The target was the transcription regulator AsnC/Lrp ligand binding domain-containing protein.

Target sequence: MSTTAYILIETAAGKAGDVSNALMALDEVVTVDAVIGPYDIIAVTNTEGQNTVGDLVISKVHVIPGIVRTVTCLAVTPS

Starting binder sequence: SELLVLNIPLDEIKDKKVKKLAKKLFKATDKFNKGKLSREDFIKEAQKLLKEAKKIGGKDALELTADLNLIILAAKRGAGVLLINN

Co-folded model of the target and the binder:
């Protein structure tokens, strides 16, 4: 089963471009959108299972230089 | 189909102008869920509320801006939206 997650990302000043490029390089990332507000970027991701979302965030997203903080919102699929 | 679930506790919004916008968002979401507002018109309303929130500024407005950006993106992707006021 695939899981869609919306990752809200705050970047350090001047780093939004670099962070966006690094996010777009990840296989799990579907889209990267710049936004105005307390966060700078929303990344939409697809992964299998909730453990895979956690691995994506910890192993691939948080290691990107320029990220200050993230918040992950899971979309649910009612069955 | 996917369903984005967000909690927007209206009682925690102190700025009266921002609370009014959040109430409008709840009303628009309810209409959308009931089929009384198309997805396209829901997105347009959410974008209008986003512009209004940015003009107000402040902590409450910034938090609503983050919620609205997420709601707009989810709706554009074809997801449903459920707002909770807890």
């Amino acid at each position: 089963m695939s899981t869609t997650a919306y990752i809200l990302i705050e970047t350090a000043a001047g780093k939004a471009g670099d962070v966006s490029n690094a996010l777009m390089a990840l296989d799990e990332v579907v889209t990267v959108d710049a936004v105005i507000g307390p966060y700078d970027i929303i990344a939409v991701t697809n992964t299998e299972g909730q453990n895979t979302v956690g691995d994506l965030v910890i192993s691939k997203v948080h290691v990107i230089p320029g990220i200050v903080r993230t918040v992950t919102c899971l979309a649910v699929t009612p069955s | 189909s996917e369903l984005l679930v967000l909690n927007i506790p209206l009682d925690e919004i102190k700025d009266k102008k921002v609370k009014k916008l959040a109430k409008k968002l709840f009303k628009a979401t309810d209409k959308f869920n009931k089929g009384k507002l198309s997805r396209e018109d829901f997105i347009k309303e959410a974008q209008k509320l986003l512009k209004e929130a940015k003009k107000i500024g402040g902590k409450d407005a910034l938090e609503l801006t983050a919620d609205l950006n997420l709601i707009i993106l989810a709706a554009k992707r074809g997801a449903g939206v459920l707002l909770i006021n807890n």

All structures and binding outcomes described here were computed, not measured.

## Design 1: T65I

T65I replaced a small polar side chain in the binder's third helix with a hydrophobic one. Thr65 had no assignable partners, because the starting binder could not be placed reliably on the target. Predicted binding deteriorated after the change. The variant's placement was also uncertain, leaving no structural explanation, and the starting binder remained the current lead.

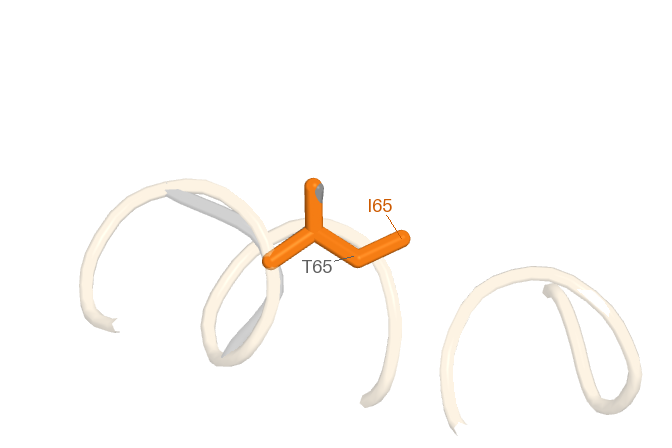
T65I, with the old binder laid onto the new pose; old side chains are gray, new ones orange and target residues blue, though none is near enough to appear here. The close-ups each come from a single predicted structure, whose polar contacts are dashed; a bond that most other predictions lack is treated as absent in the text.

## Design 2: L73W

L73W put a bulky indole on the third helix in place of Leu73, whose contacts were likewise undefined. The variant's affinity was estimated to be lower than that of the current lead. No dependable binding mode emerged, so crowding by the larger side chain was only a possibility.

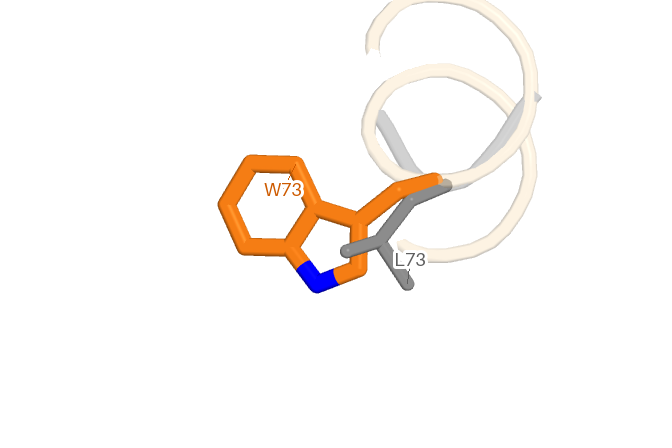
L73W, with the old binder laid onto the new pose and no target residue close enough to draw.

## Design 3: N69E

N69E exchanged the neutral amide of Asn69, a third-helix residue with no established partner, for a longer, negatively charged side chain. The verdict was likely worse binding. The modelled complex remained too uncertain to show why.

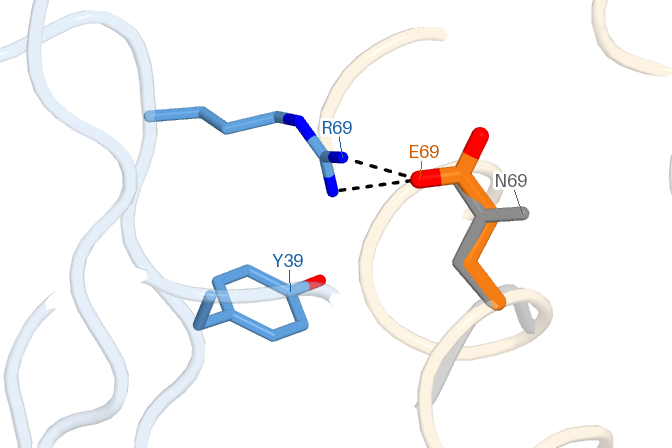
N69E, with the old binder laid onto the new pose, beside target Tyr39 and Arg69.

## Design 4: R77N

R77N shortened Arg77, farther along the same helix and also without defined contacts, and removed its positive charge. Computed binding weakened. With the binder still lacking a settled position, the loss of reach could not be distinguished from the loss of charge.

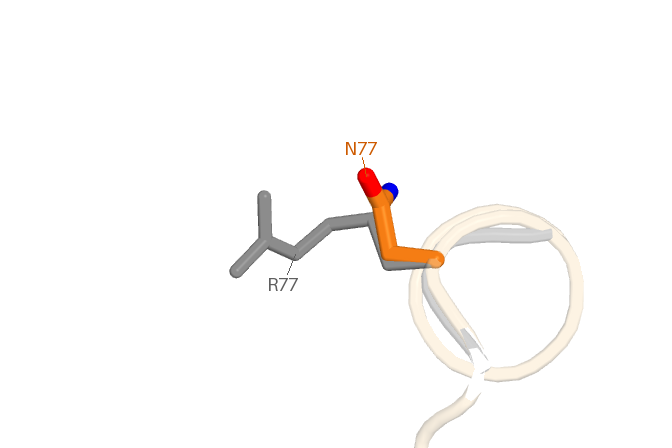
R77N, with the old binder superposed on the new pose and no target residue within drawing range.

## Design 5: E2F

E2F placed an aromatic ring in the binder's N-terminal loop, where the acidic Glu2 had no assignable partner. The estimated affinity fell below that of the current lead. The variant did not dock convincingly, and no contact could account for the decline.

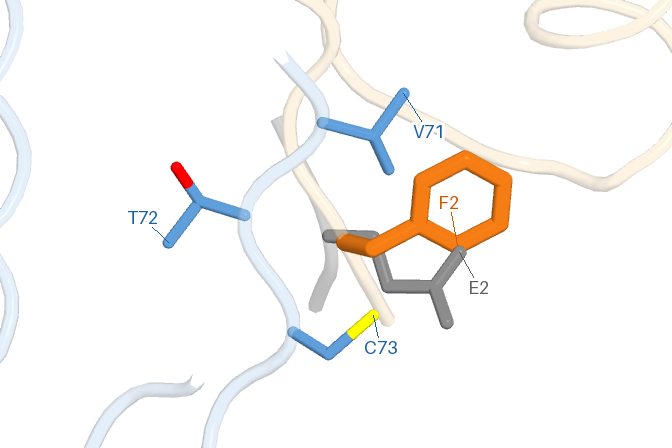
E2F, with the old binder laid onto the new pose, near target Val71, Thr72 and Cys73.

## Design 6: R77M

R77M replaced the binder's Arg77, its contacts still unknown, with a long but uncharged side chain. In short, binding was predicted to be worse. Docking stayed uncertain, but the setbacks with both asparagine and methionine suggested that arginine's charge or full length was useful.

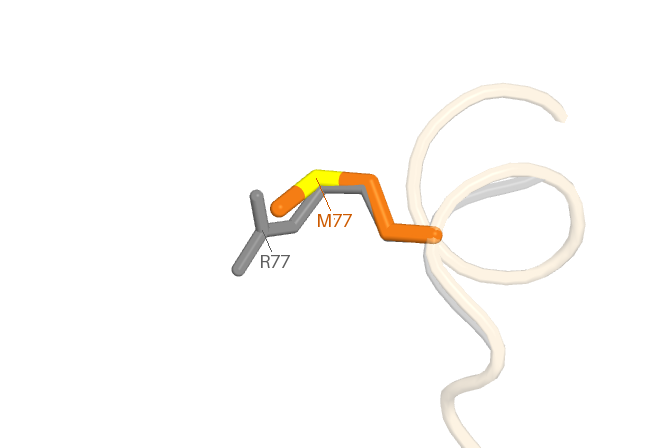
R77M, with the old binder laid onto the new pose and no target residue near enough to show.

## Design 7: E2S

E2S traded the carboxylate of the binder's Glu2, still without a defined partner, for a small hydroxyl group. Modelled binding declined, and the placement was again unreliable. Neither a large nor a small neutral residue had matched glutamate, so the starting binder remained the current lead.

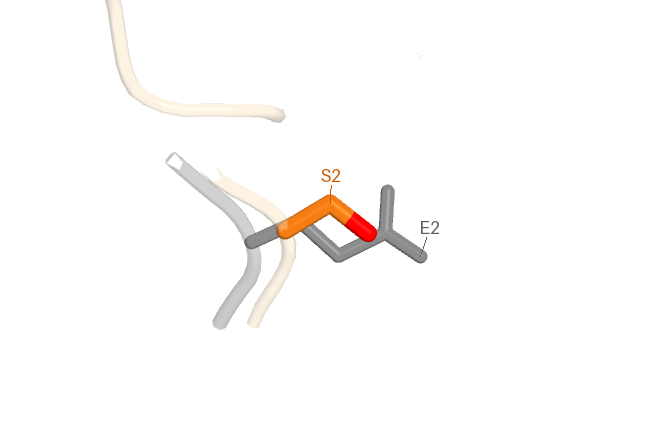
E2S, with the old binder superposed on the new pose and no target residue close enough to appear.

## Design 8: L73V

L73V made Leu73 of the third helix smaller while keeping it hydrophobic; the leucine's contacts were unresolved. The variant's affinity was estimated to be higher than that of the starting binder, and it became the current lead.

The binder now took a well-defined position, with Val73 against Tyr6 and Ile42 on the target's strands. Since tryptophan had done worse than leucine and valine better, space over this sheet was probably limited, and a compact side chain may have let the helix settle onto it.

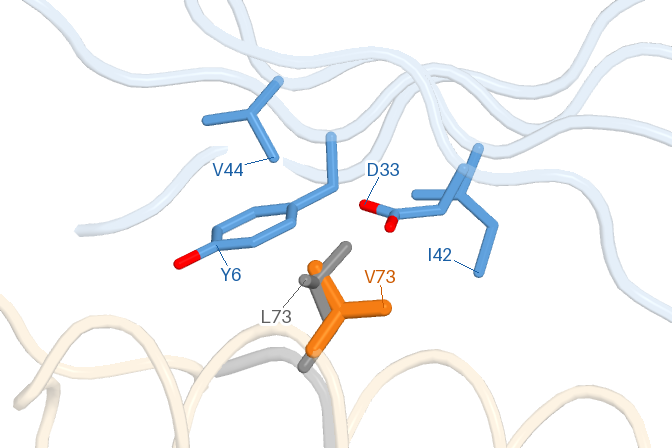
L73V among target Tyr6, Asp33, Ile42 and Val44.

## Design 9: L70V

L70V made the same substitution one helical turn earlier, where the binder's Leu70 rested on target Tyr6 and Leu8. The prediction was much better binding, and this design, carrying both valines, became the current lead.

Val70 kept the same partners, and the gains appeared in the binder's first strand. There Val5 formed a backbone hydrogen bond with the backbone of target Leu74, and Leu6 met target Cys73. Trimming the helix side chain probably let the strand approach closely enough to extend its pairing with the target.

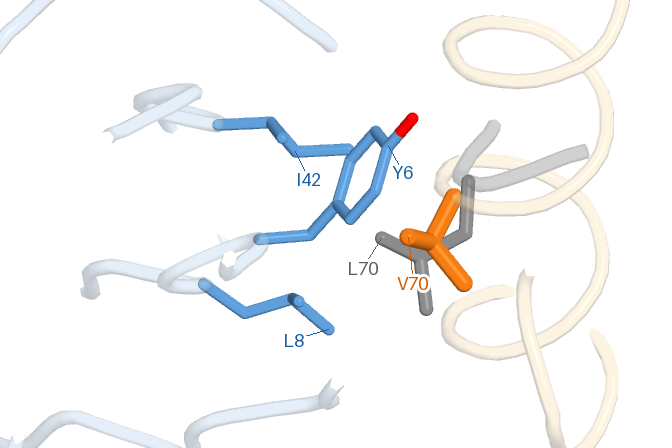
L70V beside target Tyr6, Leu8 and Ile42.

## Design 10: V70R

V70R introduced a long, charged side chain where the binder's Val70 touched target Tyr6 and Leu8. Predicted binding deteriorated sharply, and the binder lost its defined position. A site that preferred valine to leucine probably had little room for arginine, and its hydrophobic surface offered little compensation for burying a charge. Val70 was retained.

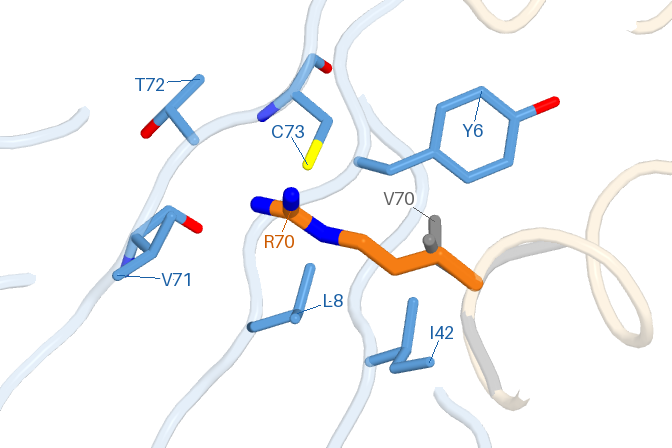
V70R laid onto the earlier pose, with target Tyr6, Leu8, Ile42 and Val71 to Cys73.

## Design 11: A74F

A74F added a phenyl ring to Ala74, whose methyl group pointed from the third helix onto target Tyr6. Affinity was estimated to be far lower than that of the current lead. No reliable complex remained. Although aromatic rings can stack favorably, this part of the helix probably lay too close to the tyrosine to admit another ring.

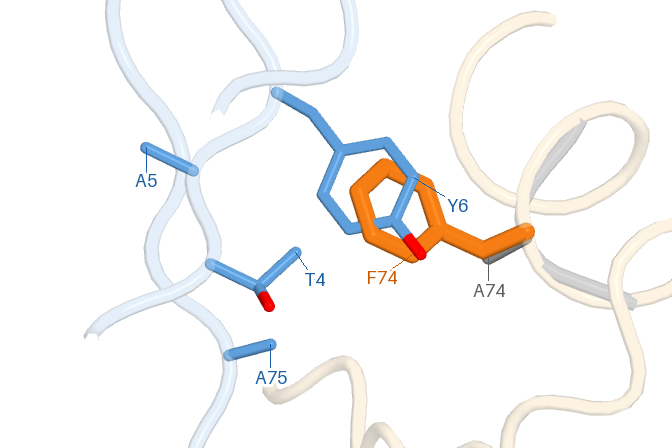
A74F laid onto the earlier pose, with target Thr4, Ala5, Tyr6 and Ala75.

## Design 12: L3P

L3P altered the binder's first strand, where Leu3 lay against target Val76 and Pro78 and shared a main-chain hydrogen bond with Val76. The computed result was weaker binding.

Pro3 preserved the hydrogen bond and the contact with Pro78 but no longer packed against Val76, and the binder's Glu2 lost its packing with target Thr4. Proline's restricted backbone may have distorted the start of the strand and displaced the adjoining loop. The change was dropped.

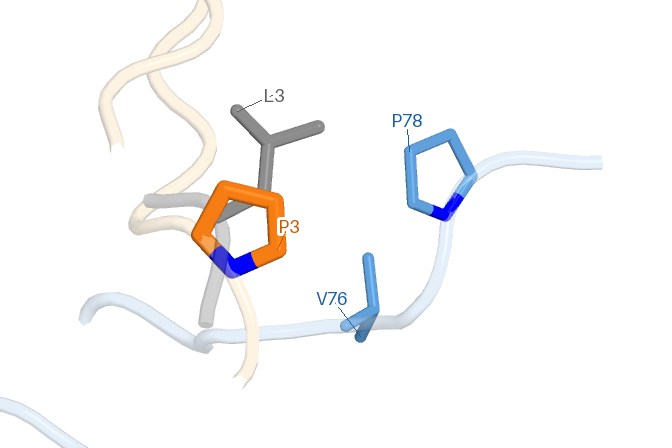
L3P beside target Val76 and Pro78.

## Design 13: E2V

E2V put a short, branched hydrophobic residue in the binder's N-terminal loop, where Glu2 leaned on target Thr4 in the current lead. Modelled binding worsened greatly. The variant could no longer be positioned with confidence. Together with the phenylalanine and serine results, this suggested a preference for a long polar side chain, although the Thr4 contact alone hardly explained so large a loss.

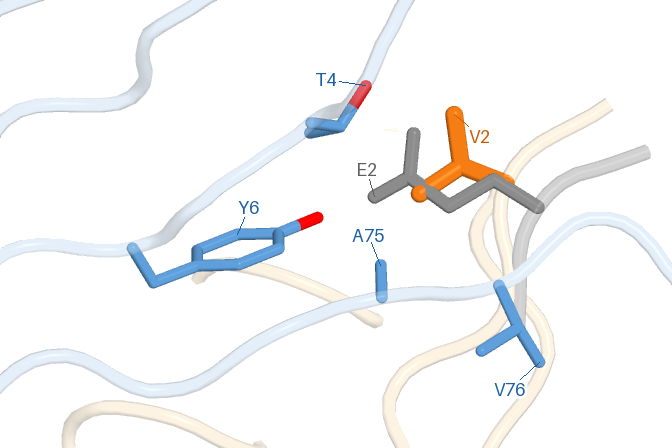
E2V laid onto the earlier pose, with target Thr4, Tyr6, Ala75 and Val76.

## Design 14: L62D

L62D placed a short acidic residue early in the third helix, where Leu62 touched Pro38 in a target loop. The variant's estimated affinity exceeded that of the current lead, and the change was carried forward with both valines.

Asp62 still touched Pro38, so the contacts did not explain the gain. Aspartate may have suited a partly exposed position better than leucine, or interacted favorably with the positive end of the helix dipole.

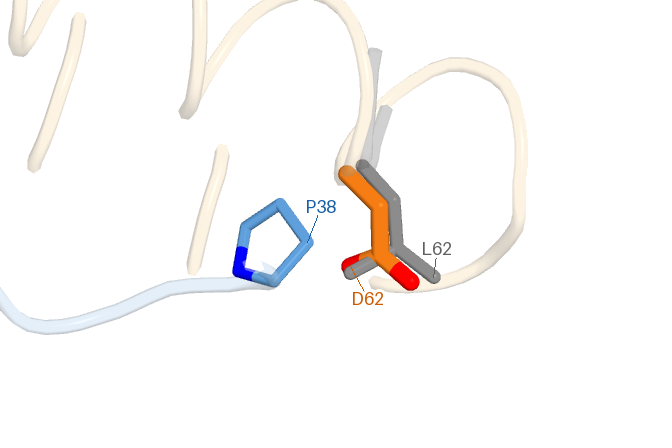
L62D next to target Pro38.

## Design 15: L4V

L4V shortened Leu4, which reached from the binder's first strand to target Tyr6. The prediction, in brief, was much worse binding.

Val4 still touched Tyr6, but the hydrogen bond from binder Glu2 to target Thr4 disappeared, as did the backbone bond between binder Val5 and target Leu74. Valine generally suits strands, so the likelier problem was reach: holding a shorter side chain against Tyr6 may have pulled the strand out of alignment. Leu4 stayed.

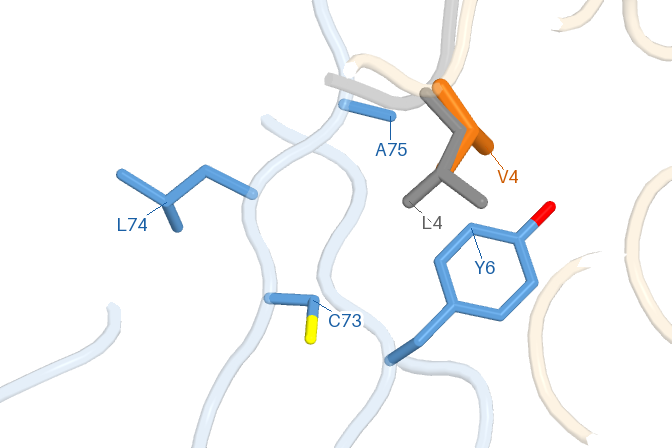
L4V with target Tyr6, Cys73, Leu74 and Ala75.

## Design 16: E2K

E2K reversed the charge of the binder's Glu2, which in the current lead both rested against target Thr4 and hydrogen-bonded to it. Binding was predicted to deteriorate.

Lys2 stayed against Thr4 and formed hydrogen bonds with target Ser2, including its backbone, and Thr77. However, the bond to Thr4 was gone, along with one between binder Arg77 and target Tyr6. The new bonds, near the target's presumably mobile chain ends, may have been worth less than those lost. Length and polarity alone seemed insufficient to replace glutamate.

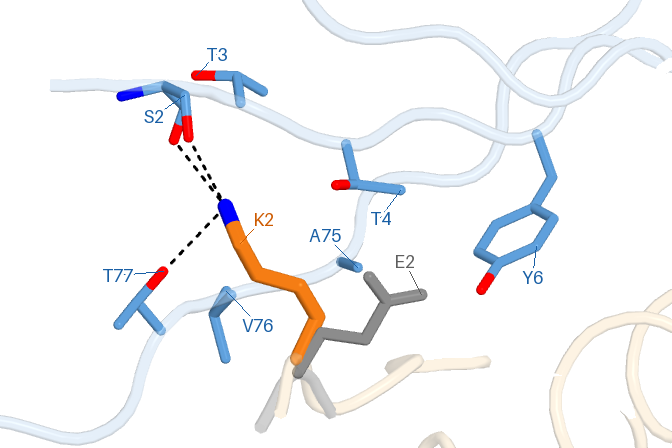
E2K with target Ser2 to Thr4, Tyr6 and Ala75 to Thr77.

## Design 17: L3Y

L3Y introduced a phenolic ring into the first strand, where Leu3 contacted target Val76 and Pro78 and paired with the Val76 backbone. Affinity was estimated to be higher than that of the current lead, which this design replaced.

Tyr3 kept the backbone bond and lay against Pro78, while the binder's Val5 took over the packing against Val76. Aromatic rings often associate well with proline, and tyrosine is well suited to strands. Either property could have helped, without the backbone constraint that Pro3 had imposed.

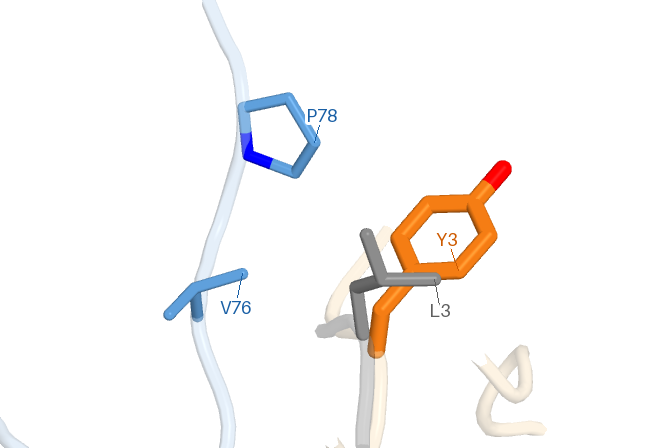
L3Y beside target Val76 and Pro78.

## Design 18: L4D

L4D put a carboxylate where the binder's Leu4 made its hydrophobic contact with target Tyr6. The expected outcome was far weaker binding. The variant had no trustworthy binding mode. Like valine, aspartate probably failed to fill the space that leucine occupied, and it would also be costly to strip of water. The current lead was unchanged.

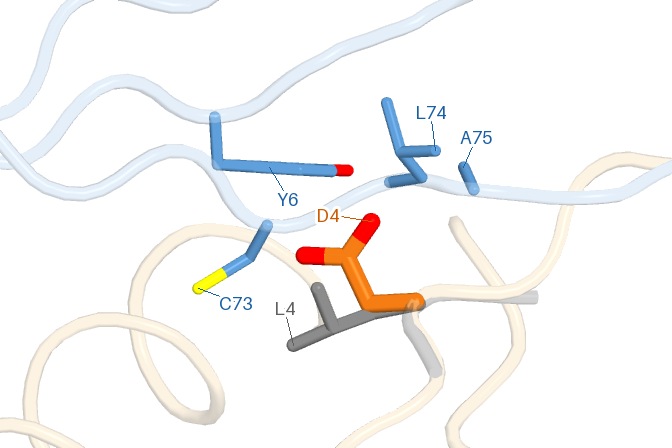
L4D laid onto the earlier pose, with target Tyr6, Cys73, Leu74 and Ala75.

## Design 19: L6Q

L6Q substituted a polar amide for Leu6, the first-strand residue lying against target Cys73. Computed binding fell steeply, and the change was not kept.

Gln6 still met Cys73, and binder Glu2 gained a contact with target Ala75, but Lys54 in the binder's second helix lost its hydrogen bond to the backbone of target Ile36. The amide was probably a poor match for the largely nonpolar cysteine, and the distant loss suggested that the binder had shifted as a whole.

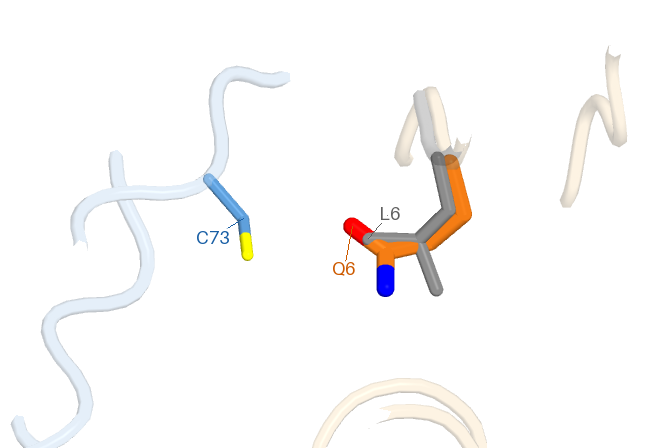
L6Q next to target Cys73.

## The overall best design

The best design was design 17, which combined L73V, L70V, L62D and L3Y. It was predicted to bind far better than the starting binder, through a confidently modelled interface.

Final binder sequence: SEYLVLNIPLDEIKDKKVKKLAKKLFKATDKFNKGKLSREDFIKEAQKLLKEAKKIGGKDADELTADLNVIIVAAKRGAGVLLINN

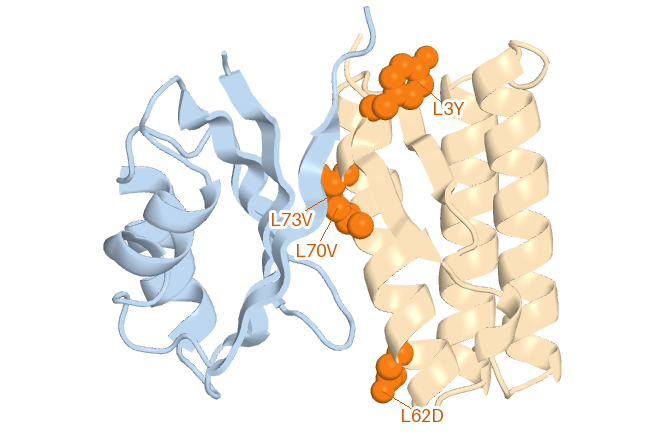
The final complex, with the target pale blue, the binder pale orange and the side chains that differ from the start as orange spheres.

## What the target wants from a binder

The predictions favored a binder that paired a strand with the target's backbone and laid a helix across its sheet, with both converging on target Tyr6. Along the strand, binder Tyr3 and Val5 made backbone hydrogen bonds with target Val76 and Leu74, respectively. The preferred side chains were tyrosine at position 3, against target Pro78, and leucines at positions 4 and 6, against target Tyr6 and Cys73. Glutamate was the best residue tried at position 2, and in the final model it hydrogen-bonded to target Thr4 and Tyr6.

On the helix, the predictions favored small hydrophobic residues: Val70, Val73 and Ala74 together covered target Tyr6, Leu8 and Ile42. Beside them, binder Arg77 lay against target Tyr6 and Val44. The target loop from Val35 to Tyr39 met a mostly polar group of binder residues. Lys54 and Asn69 hydrogen-bonded to its Ile36 backbone, Asp62 and Thr65 touched its Pro38, and Ala66 touched its Tyr39. Replacements at binder positions 65, 69 and 77 were unfavorable, although they were tried only before a reliable complex emerged.

The predictions argued most strongly against arginine at position 70, phenylalanine at 74, valine at 2, a shorter or charged residue at 4 and a polar amide at 6. Proline at 3 and extra bulk at 73 were also disfavored. The best size depended on location: exchanging leucine for valine improved predicted binding where the helix lay on the sheet, but greatly weakened it where the strand reached for target Tyr6.